# Antibody variants against toxin Y4kP

The target was Y4kP, a toxin from Gammaproteobacteria, and the sequence used may represent a single domain of the protein.

Target sequence: MLIFWLEAAELDAIEILEYIAQDNITAAYGVYEAIQQQVNHLAEHPKLGRIRRVKGTRELVISGTPYIVAYRVMGEIIQILRILHGAQKWERQFLS

The site was mostly helical, running from target E7 to Q36, with the strand residues F4 and W5 at its edge. It mixed acidic side chains (E7, E10, E18) with aliphatic ones (L11, I14, L17, I25) and the tyrosines Y29 and Y32. The binder was an antibody Fv of 225 residues, numbered sequentially along each chain.

Starting design: VH: QITLKESGPTLVKPTQTLTLTCTVSGFSVSEYSVHWIRQPPGKALEWLGVIHYSGKKRYNAAFMSRLTITKDNSKNQVVLTMNNMDPVDTATYYCARALFWLSGFGYWGQGTLVTVSS VL: DIQMTQSPSSLSASVGDRVTITCKASQDIAIFLAWYQQKPGKAPKLLIYDASKLQTGVPDRFSGSGYGTDFTFTISSLQPEDIATYFCQQYLFYPPTFGQGTKLEIK

Computed backbone of the complex, before any changes:
């Protein structure tokens, strides 16, 4: 299956990495690699993420990070929608 | 095929406002960020700013007091406006797009030379 | 802003020579560095991204390496069409910043 990043998700990723890199470059690179590797795993395992109550979407917890990838499966395409911090949920009160 | 093309005046007098238009095809500015970058003759490239899919902008602090980037999604165009031009602003101006998220710039316009002189 | 310093500023070499250009970042940028080729009157062309990954369609005589602050760009066997200015760029921190370039000439 093909993985397609919406720009909203790309911007989320860029801003997360820039934020971490201000204080810890090694951690930023680690988060970069974790996201790339685990998102690319969805190409062979599209239903790996949990189904959530936002219609038609799944959430993949990125192991080793506090981040969650929101995505959906559309035919042969996996669309990466957003990257969220684990303390932050869709349509939920933000806590930080 | 992805293309970007800069258009606008090639000669501007000191203190005047520069307006350049980047016309894009092969992708939508409602879906991808577009950057402005300039190169003074014989000097390094300088990043000016970016406008994102949402219309959110980010400017290089060195230029932000006189720089505005806007877009028109229906025309697939991004517009650079730079106030109070000075001869040191003489440069080739490019619009560009990243190859993919967090990468170098894989797609460039041909560039337009803007000369600022009396 | 992150300063990118290239060495040398200019270079003259013969066809078939191995050419090496270095780029130093003023702070740690991990692998987030690109290399460009620019010919006179043309827009830059992306050759290498993430310090070492070759862009599609770029000949394999071009290569890059490095991590952190010190990066190297290599042409393994110089060809006549490689006359250009080469420069690096970091893209981890805003604003993205560019080296001043290395002008490459053929003897």
């Amino acid at each position: 299956m093909l993985i397609f990043w919406l720009e909203a998700a790309e911007l989320d990723a860029i801003e997360i990495l820039e934020y971490i890199a201000q204080d810890n470059i090694t951690a930023a690179y680690g988060v970069y690699e974790a996201i790339q590797q685990q998102v690319n795993h969805l190409a062979e395992h599209p239903k790996l993420g949990r189904i959530r109550r936002v219609k038609g979407t799944r959430e993949l917890v990125i192991s080793g990070t506090p981040y969650i990838v929101a995505y959906r499966v559309m035919g042969e395409i996996i669309q990466i929608l957003r990257i969220l911090h684990g303390a932050q949920k869709w349509e939920r009160q933000f806590l930080s | 095929q992805i293309t970007l093309k800069e258009s606008g005046p090639t000669l501007v007098k000191p203190t005047q406002t520069l307006t350049l238009t980047c016309t894009v095809s092969g992708f939508s500015v409602s879906e991808y960020s577009v950057h402005w970058i300039r190169q003074p003759p014989g000097k390094a490239l300088e990043w000016l700013g970016v406008i994102h899919y949402s219309g959110k902008k980010r400017y290089n602090a060195a230029f932000m007091s006189r720089l505005t980037i806007t877009k028109d999604n229906s025309k697939n165009q991004v517009v650079l406006t730079m106030n109070n031009m000075d001869p040191v602003d003489t440069a080739t101006y490019y619009c560009a797009r990243a190859l993919f998220w967090l990468s170098g710039f894989g797609y460039w316009g041909q560039g337009t030379l803007v000369t600022v002189s009396s | 802003d992150i300063q990118m310093t290239q060495s040398p500023s200019s270079l003259s070499a013969s066809v078939g020579d191995r050419v090496t250009i270095t780029c130093k970042a003023s702070q740690d940028i991990a692998i987030f560095l690109a290399w460009y080729q620019q010919k006179p009157g043309k827009a830059p062309k992306l050759l290498i991204y993430d310090a070492s990954k070759l862009q599609t369609g770029v000949p394999d005589r071009f290569s890059g390496s490095g991590y952190g602050t010190d990066f190297t760009f290599t042409i393994s066997s110089l060809q006549p069409e490689d006359i250009a200015t080469y420069f690096c760029q970091q893209y981890l921190f805003y604003p993205p910043t560019f080296g001043q370039g290395t002008k490459l000439e053929i003897k």

All structures and binding outcomes here were computed, and none was measured. Each step made one change to the parent, meaning the best design up to that point, and was judged against it.

## Light-chain CDR-L1 at target Y32

Step 1. Carrying light-chain F32R, the binder was greatly impaired in predicted binding relative to the parent. The phenylalanine had rested against target Y32, whereas the arginine variant could not be placed reliably on the target. Trading an aromatic ring for a flexible, charged side chain probably removed useful packing, and the parent was kept.

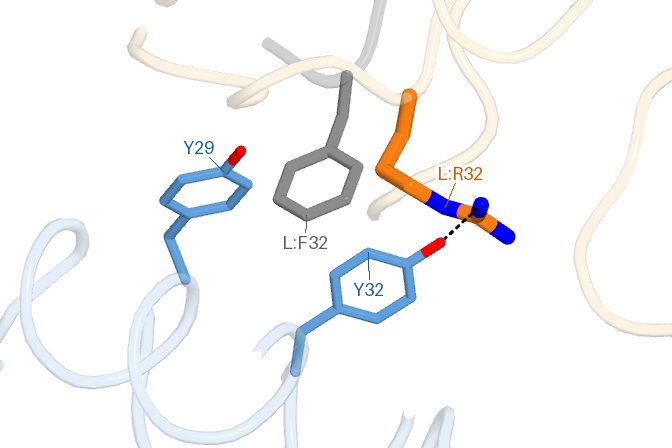
Light-chain F32R beside target Y29 and Y32, with the old side chain in gray, the new one in orange and target residues in blue. These views use one predicted model apiece and draw its polar contacts as dashes; the text goes by what most predictions agree on, which may be fewer bonds.

Step 2. Next came light-chain F32L, which badly hurt modelled binding and was dropped. No trustworthy pose emerged to show whether leucine still reached target Y32. Since leucine is also nonpolar, the two results together suggested that this position depended on the size or flat face of the ring as well as its hydrophobicity.

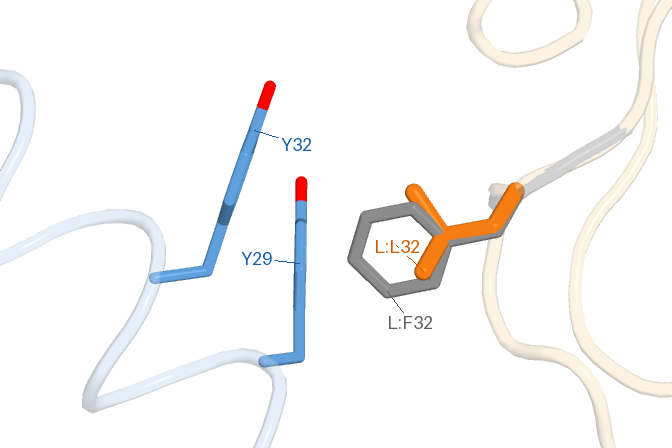
Light-chain F32L, laid onto the parent's pose, with target Y29 and Y32.

## Heavy-chain CDR-H2 along target E7 to E18

Step 3. All told, the heavy-chain R58S variant was predicted to bind far more weakly. The arginine had formed a salt bridge with target E18, and the model found no convincing arrangement for the variant. Serine is short and neutral, so it presumably supplied neither the reach nor the charge for that pairing. Arginine stayed.

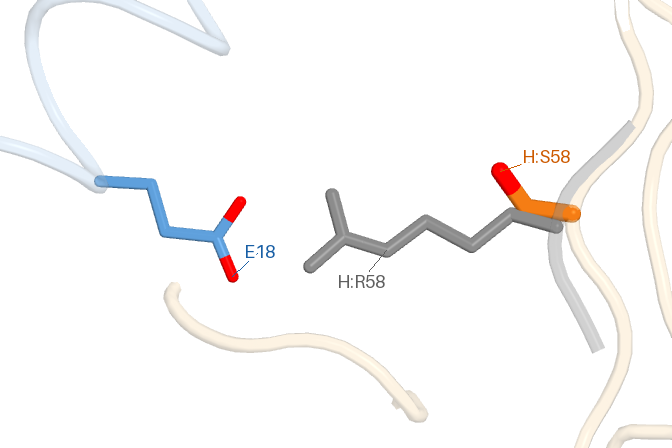
Heavy-chain R58S shown with target E18.

Step 4. Per the model, heavy-chain R58E probably impaired recognition of the target severely, and it was set aside. The variant's placement was too uncertain for contacts to be read. Glutamate would face target E18 with a like charge, although the serine result implied that losing the salt bridge could be costly even without repulsion.

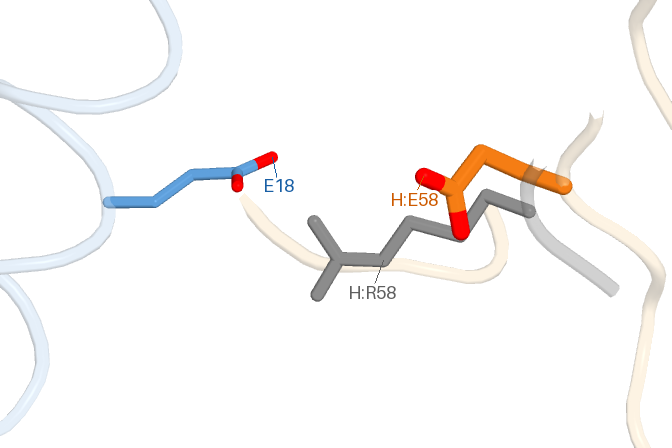
Heavy-chain R58E shown with target E18.

Step 5. With heavy-chain H52N in place, the binder plausibly bound about as well as the parent, according to the prediction. Histidine had packed against target L11, and asparagine did likewise. That contact apparently tolerated a smaller polar side chain, but with no clear gain the parent retained histidine.

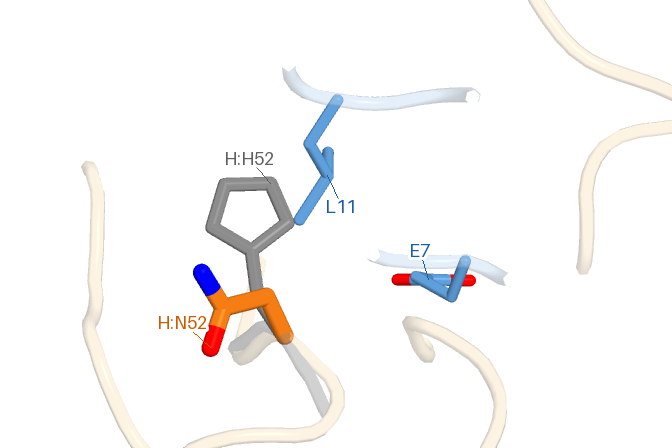
Heavy-chain H52N near target E7 and L11.

Step 6. The heavy-chain Y53F variant's predicted affinity decreased. Tyrosine had lain against target E7, A8 and L11, while the phenylalanine variant had no dependable pose. The change removed only a hydroxyl, which pointed to a role for that group, but the parent's packing contacts did not explain what it was. Tyrosine was kept.

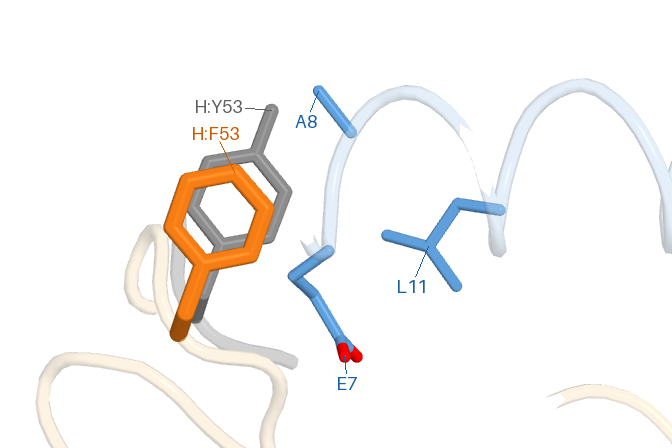
Heavy-chain Y53F with target E7, A8 and L11.

## Heavy-chain CDR-H1 and CDR-H3 on the helical face

Step 7. Carrying heavy-chain E31D, the binder was essentially unchanged in computed binding. Glutamate had only grazed target E7, and so did the shorter aspartate. Keeping the same charge at such a marginal contact probably altered little, and the change was not carried forward.

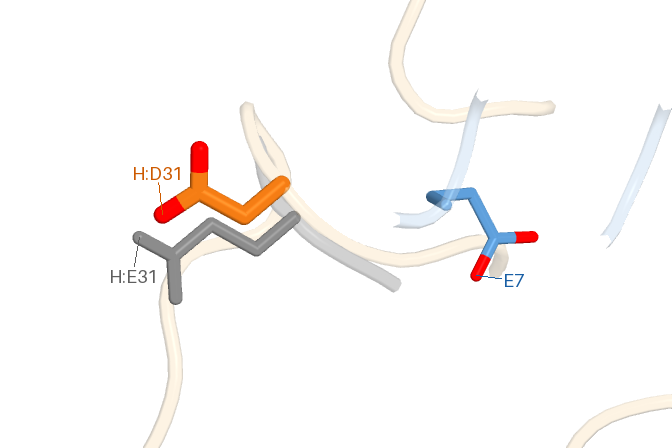
Heavy-chain E31D near target E7.

Step 8. The next change was heavy-chain L102P, which helped predicted binding. Leucine had contacted target I14 and Y32, and proline kept only the contact with Y32. Elsewhere, light-chain F32 gained packing against target L17. Proline restricts the backbone, so it may have steadied CDR-H3 or let neighbouring side chains settle closer to the target. This variant became the parent.

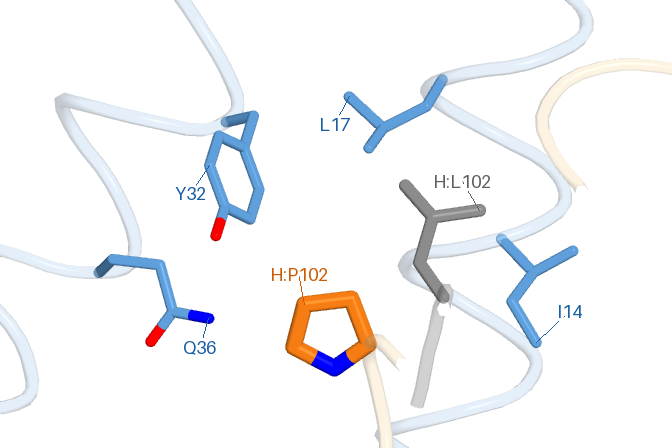
Heavy-chain L102P among target I14, L17, Y32 and Q36.

Step 9. Overall, the heavy-chain S33D variant was expected to bind much more weakly than the new parent. Serine had hydrogen-bonded to target E7, with a backbone hydrogen bond also linking the two residues. The variant yielded no reliable complex, but a carboxylate beside E7 would likely repel it and could not replace the hydroxyl as a donor. The change was discarded.

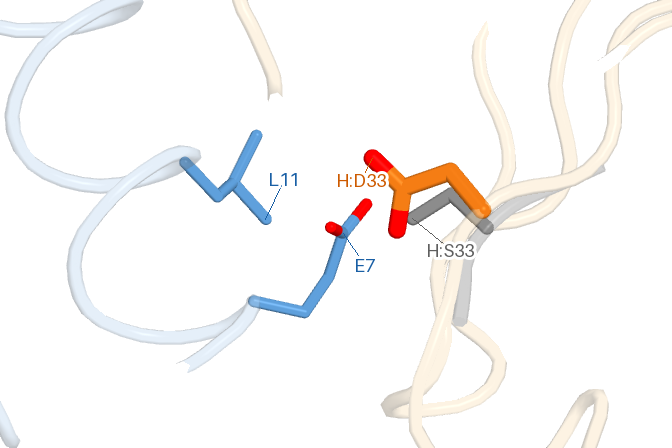
Heavy-chain S33D, overlaid on the parent's pose, with target E7 and L11.

Step 10. In the model, heavy-chain S33Y probably weakened recognition by a wide margin, and serine again stayed. How the variant would sit on the target was unresolved. Tyrosine has a hydroxyl too, but carries it at the end of a bulky ring, probably too far out to reproduce the bond to target E7. Both substitutions were consistent with a need for a small, neutral donor.

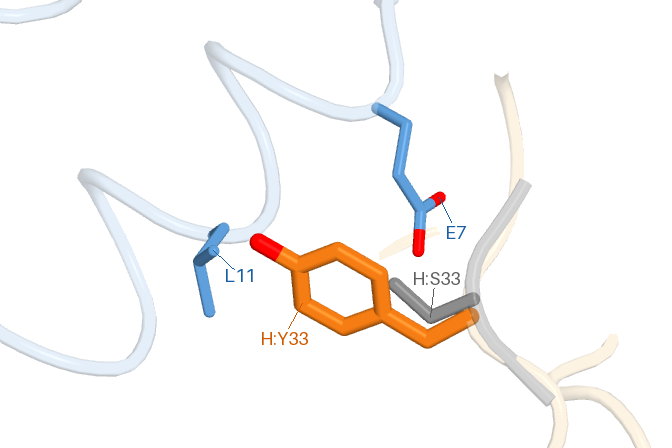
Heavy-chain S33Y, overlaid on the parent's pose, with target E7 and L11.

## The light chain at target Y29 and Y32

Step 11. With light-chain A30D in place, the modelled binder plausibly bound far worse. In the parent, alanine sat against target Y29, and no corresponding contacts could be assigned to aspartate with confidence. A charged group is costly to strip of water, which may have made it a poor substitute for a methyl group beside a ring. Alanine was retained.

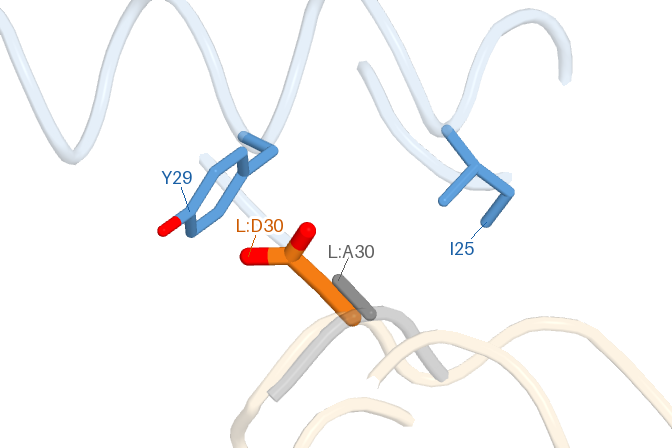
Light-chain A30D, laid onto the parent's pose, with target I25 and Y29.

Step 12. The light-chain D50Y variant's computed affinity fell sharply, leaving the parent in place. This CDR-L2 aspartate had made a hydrogen bond to target Y32, and the variant lacked a credible pose. Loss of a compact acceptor, crowding by the new ring, or both could have been responsible.

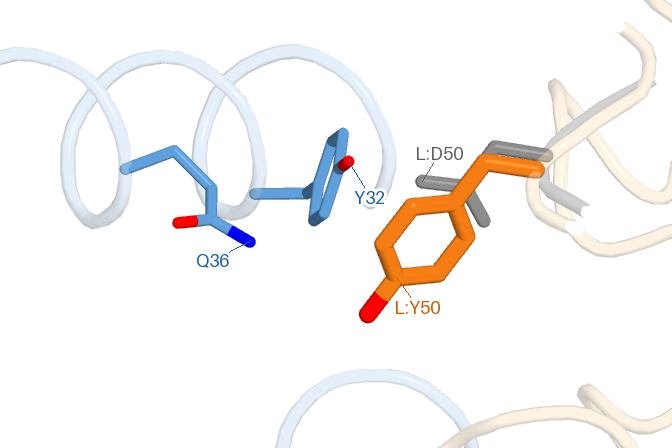
Light-chain D50Y, superimposed on the parent's pose, with target Y32 and Q36.

## The heavy chain around target E7, E10 and E18

Step 13. Carrying heavy-chain W101F, the binder was impaired in predicted binding. Tryptophan had spanned target W5, E10, A13, I14, L17 and Y32, with a backbone hydrogen bond to E10. Phenylalanine preserved that bond and the packing on E10, A13, I14 and L17, but no longer reached W5 or Y32. The backbone hydrogen bond between heavy-chain S33 and target E7 also disappeared. The smaller ring seemed unable to fill the same space, and tryptophan stayed.

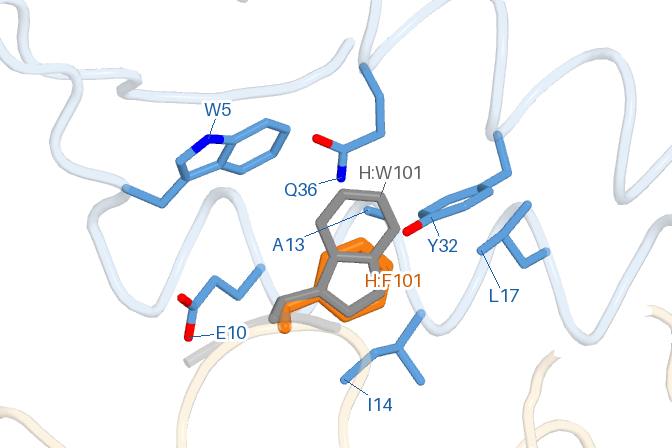
Heavy-chain W101F among target W5, E10, A13, I14, L17, Y32 and Q36.

Step 14. Then came heavy-chain R58F, which greatly hurt modelled binding and was not kept. The parent's salt bridge to target E18 was impossible with phenylalanine, and the variant's position on the target was uncertain. Small, acidic and aromatic replacements had now all fared poorly, suggesting that the position needed positive charge and that bulk was no substitute.

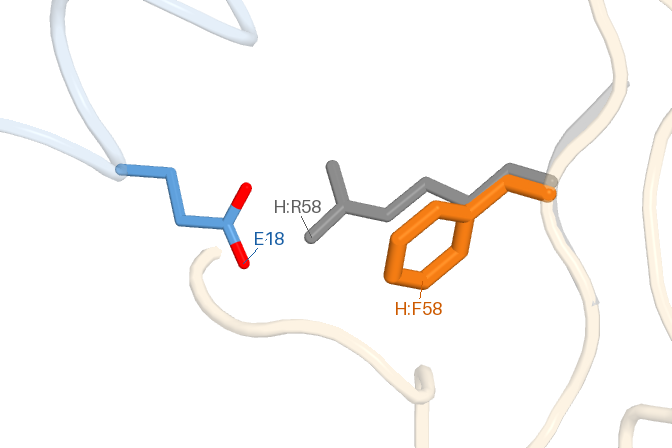
Heavy-chain R58F, superimposed on the parent's pose, with target E18.

Step 15. All told, the heavy-chain Y32K variant was predicted to bind more strongly. This CDR-H1 tyrosine had only brushed target F4 and E7, and lysine made similarly faint contact with target F4, W5, E7 and E10. No steady salt bridge appeared, so the contacts did not fully explain the gain, though a positive charge near those glutamates may have helped. The variant became the parent, with heavy-chain L102P still in place.

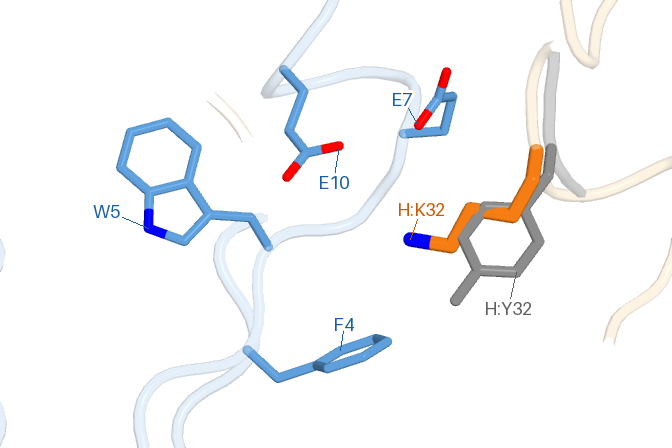
Heavy-chain Y32K near target F4, W5, E7 and E10.

Step 16. Per the model, heavy-chain A98R probably enhanced recognition greatly. The alanine, at the base of CDR-H3, had made no consistent contact with the target. Arginine formed salt bridges with target E7 and E10 and packed against E10 and I14, while light-chain L92 gained a contact with target L17. The long side chain appeared to suit this spot by offering a charged tip to the acids and a hydrocarbon stem for packing. The change was carried forward.

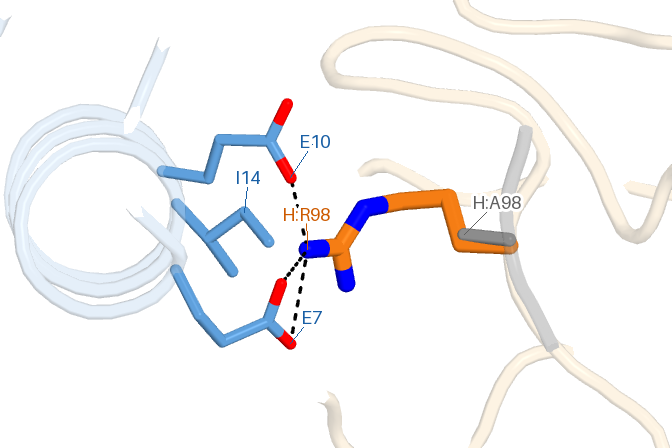
Heavy-chain A98R with target E7, E10 and I14.

## The whole interface

The best design of the series combined heavy-chain Y32K, A98R and L102P with the original light chain. It ranked far above the starting design in predicted binding, and its interface was modelled with confidence.

Final design: VH: QITLKESGPTLVKPTQTLTLTCTVSGFSVSEKSVHWIRQPPGKALEWLGVIHYSGKKRYNAAFMSRLTITKDNSKNQVVLTMNNMDPVDTATYYCARRLFWPSGFGYWGQGTLVTVSS VL: DIQMTQSPSSLSASVGDRVTITCKASQDIAIFLAWYQQKPGKAPKLLIYDASKLQTGVPDRFSGSGYGTDFTFTISSLQPEDIATYFCQQYLFYPPTFGQGTKLEIK

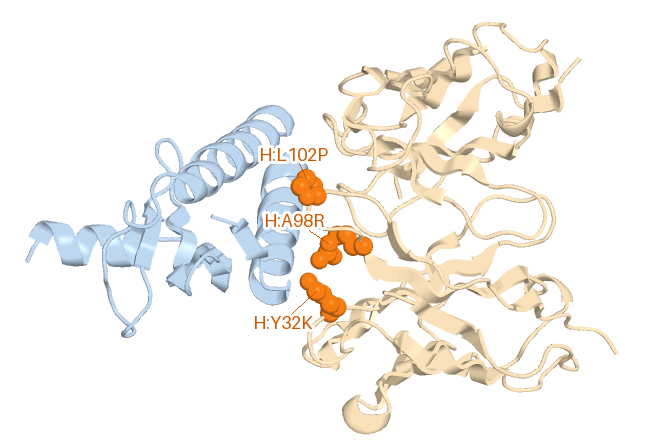
The final complex, with the target in pale blue, the binder in pale orange and side chains that differ from the start as orange spheres.

## What the target wanted from a binder

The predictions favored positive charge opposite the target's glutamates. Heavy-chain R98 paired with target E7 and E10, heavy-chain K32 lay loosely near the same acids, and heavy-chain R58 paired with target E18. They also favored compact hydrogen-bonding partners, namely heavy-chain S33 for target E7 and light-chain D50 for target Y32.

On the nonpolar surface, the preference was for aromatic side chains of the right size. Heavy-chain W101 reached from target W5 across I14 and L17 to Y32, light-chain F32 met target L17 and Y32, and heavy-chain Y53 covered target E7, A8 and L11. Proline was preferred to leucine at heavy-chain 102, and alanine to aspartate at light-chain 30, beside target Y29. Heavy-chain E31 and H52 each tolerated the one conservative replacement tried.

The predictions argued against removing the positive charge facing target E18, placing acids at heavy-chain 33 or light-chain 30, and putting bulky rings where short side chains made hydrogen bonds. They also disfavored trimming the aromatics that packed on the target, even by as little as the hydroxyl of heavy-chain Y53.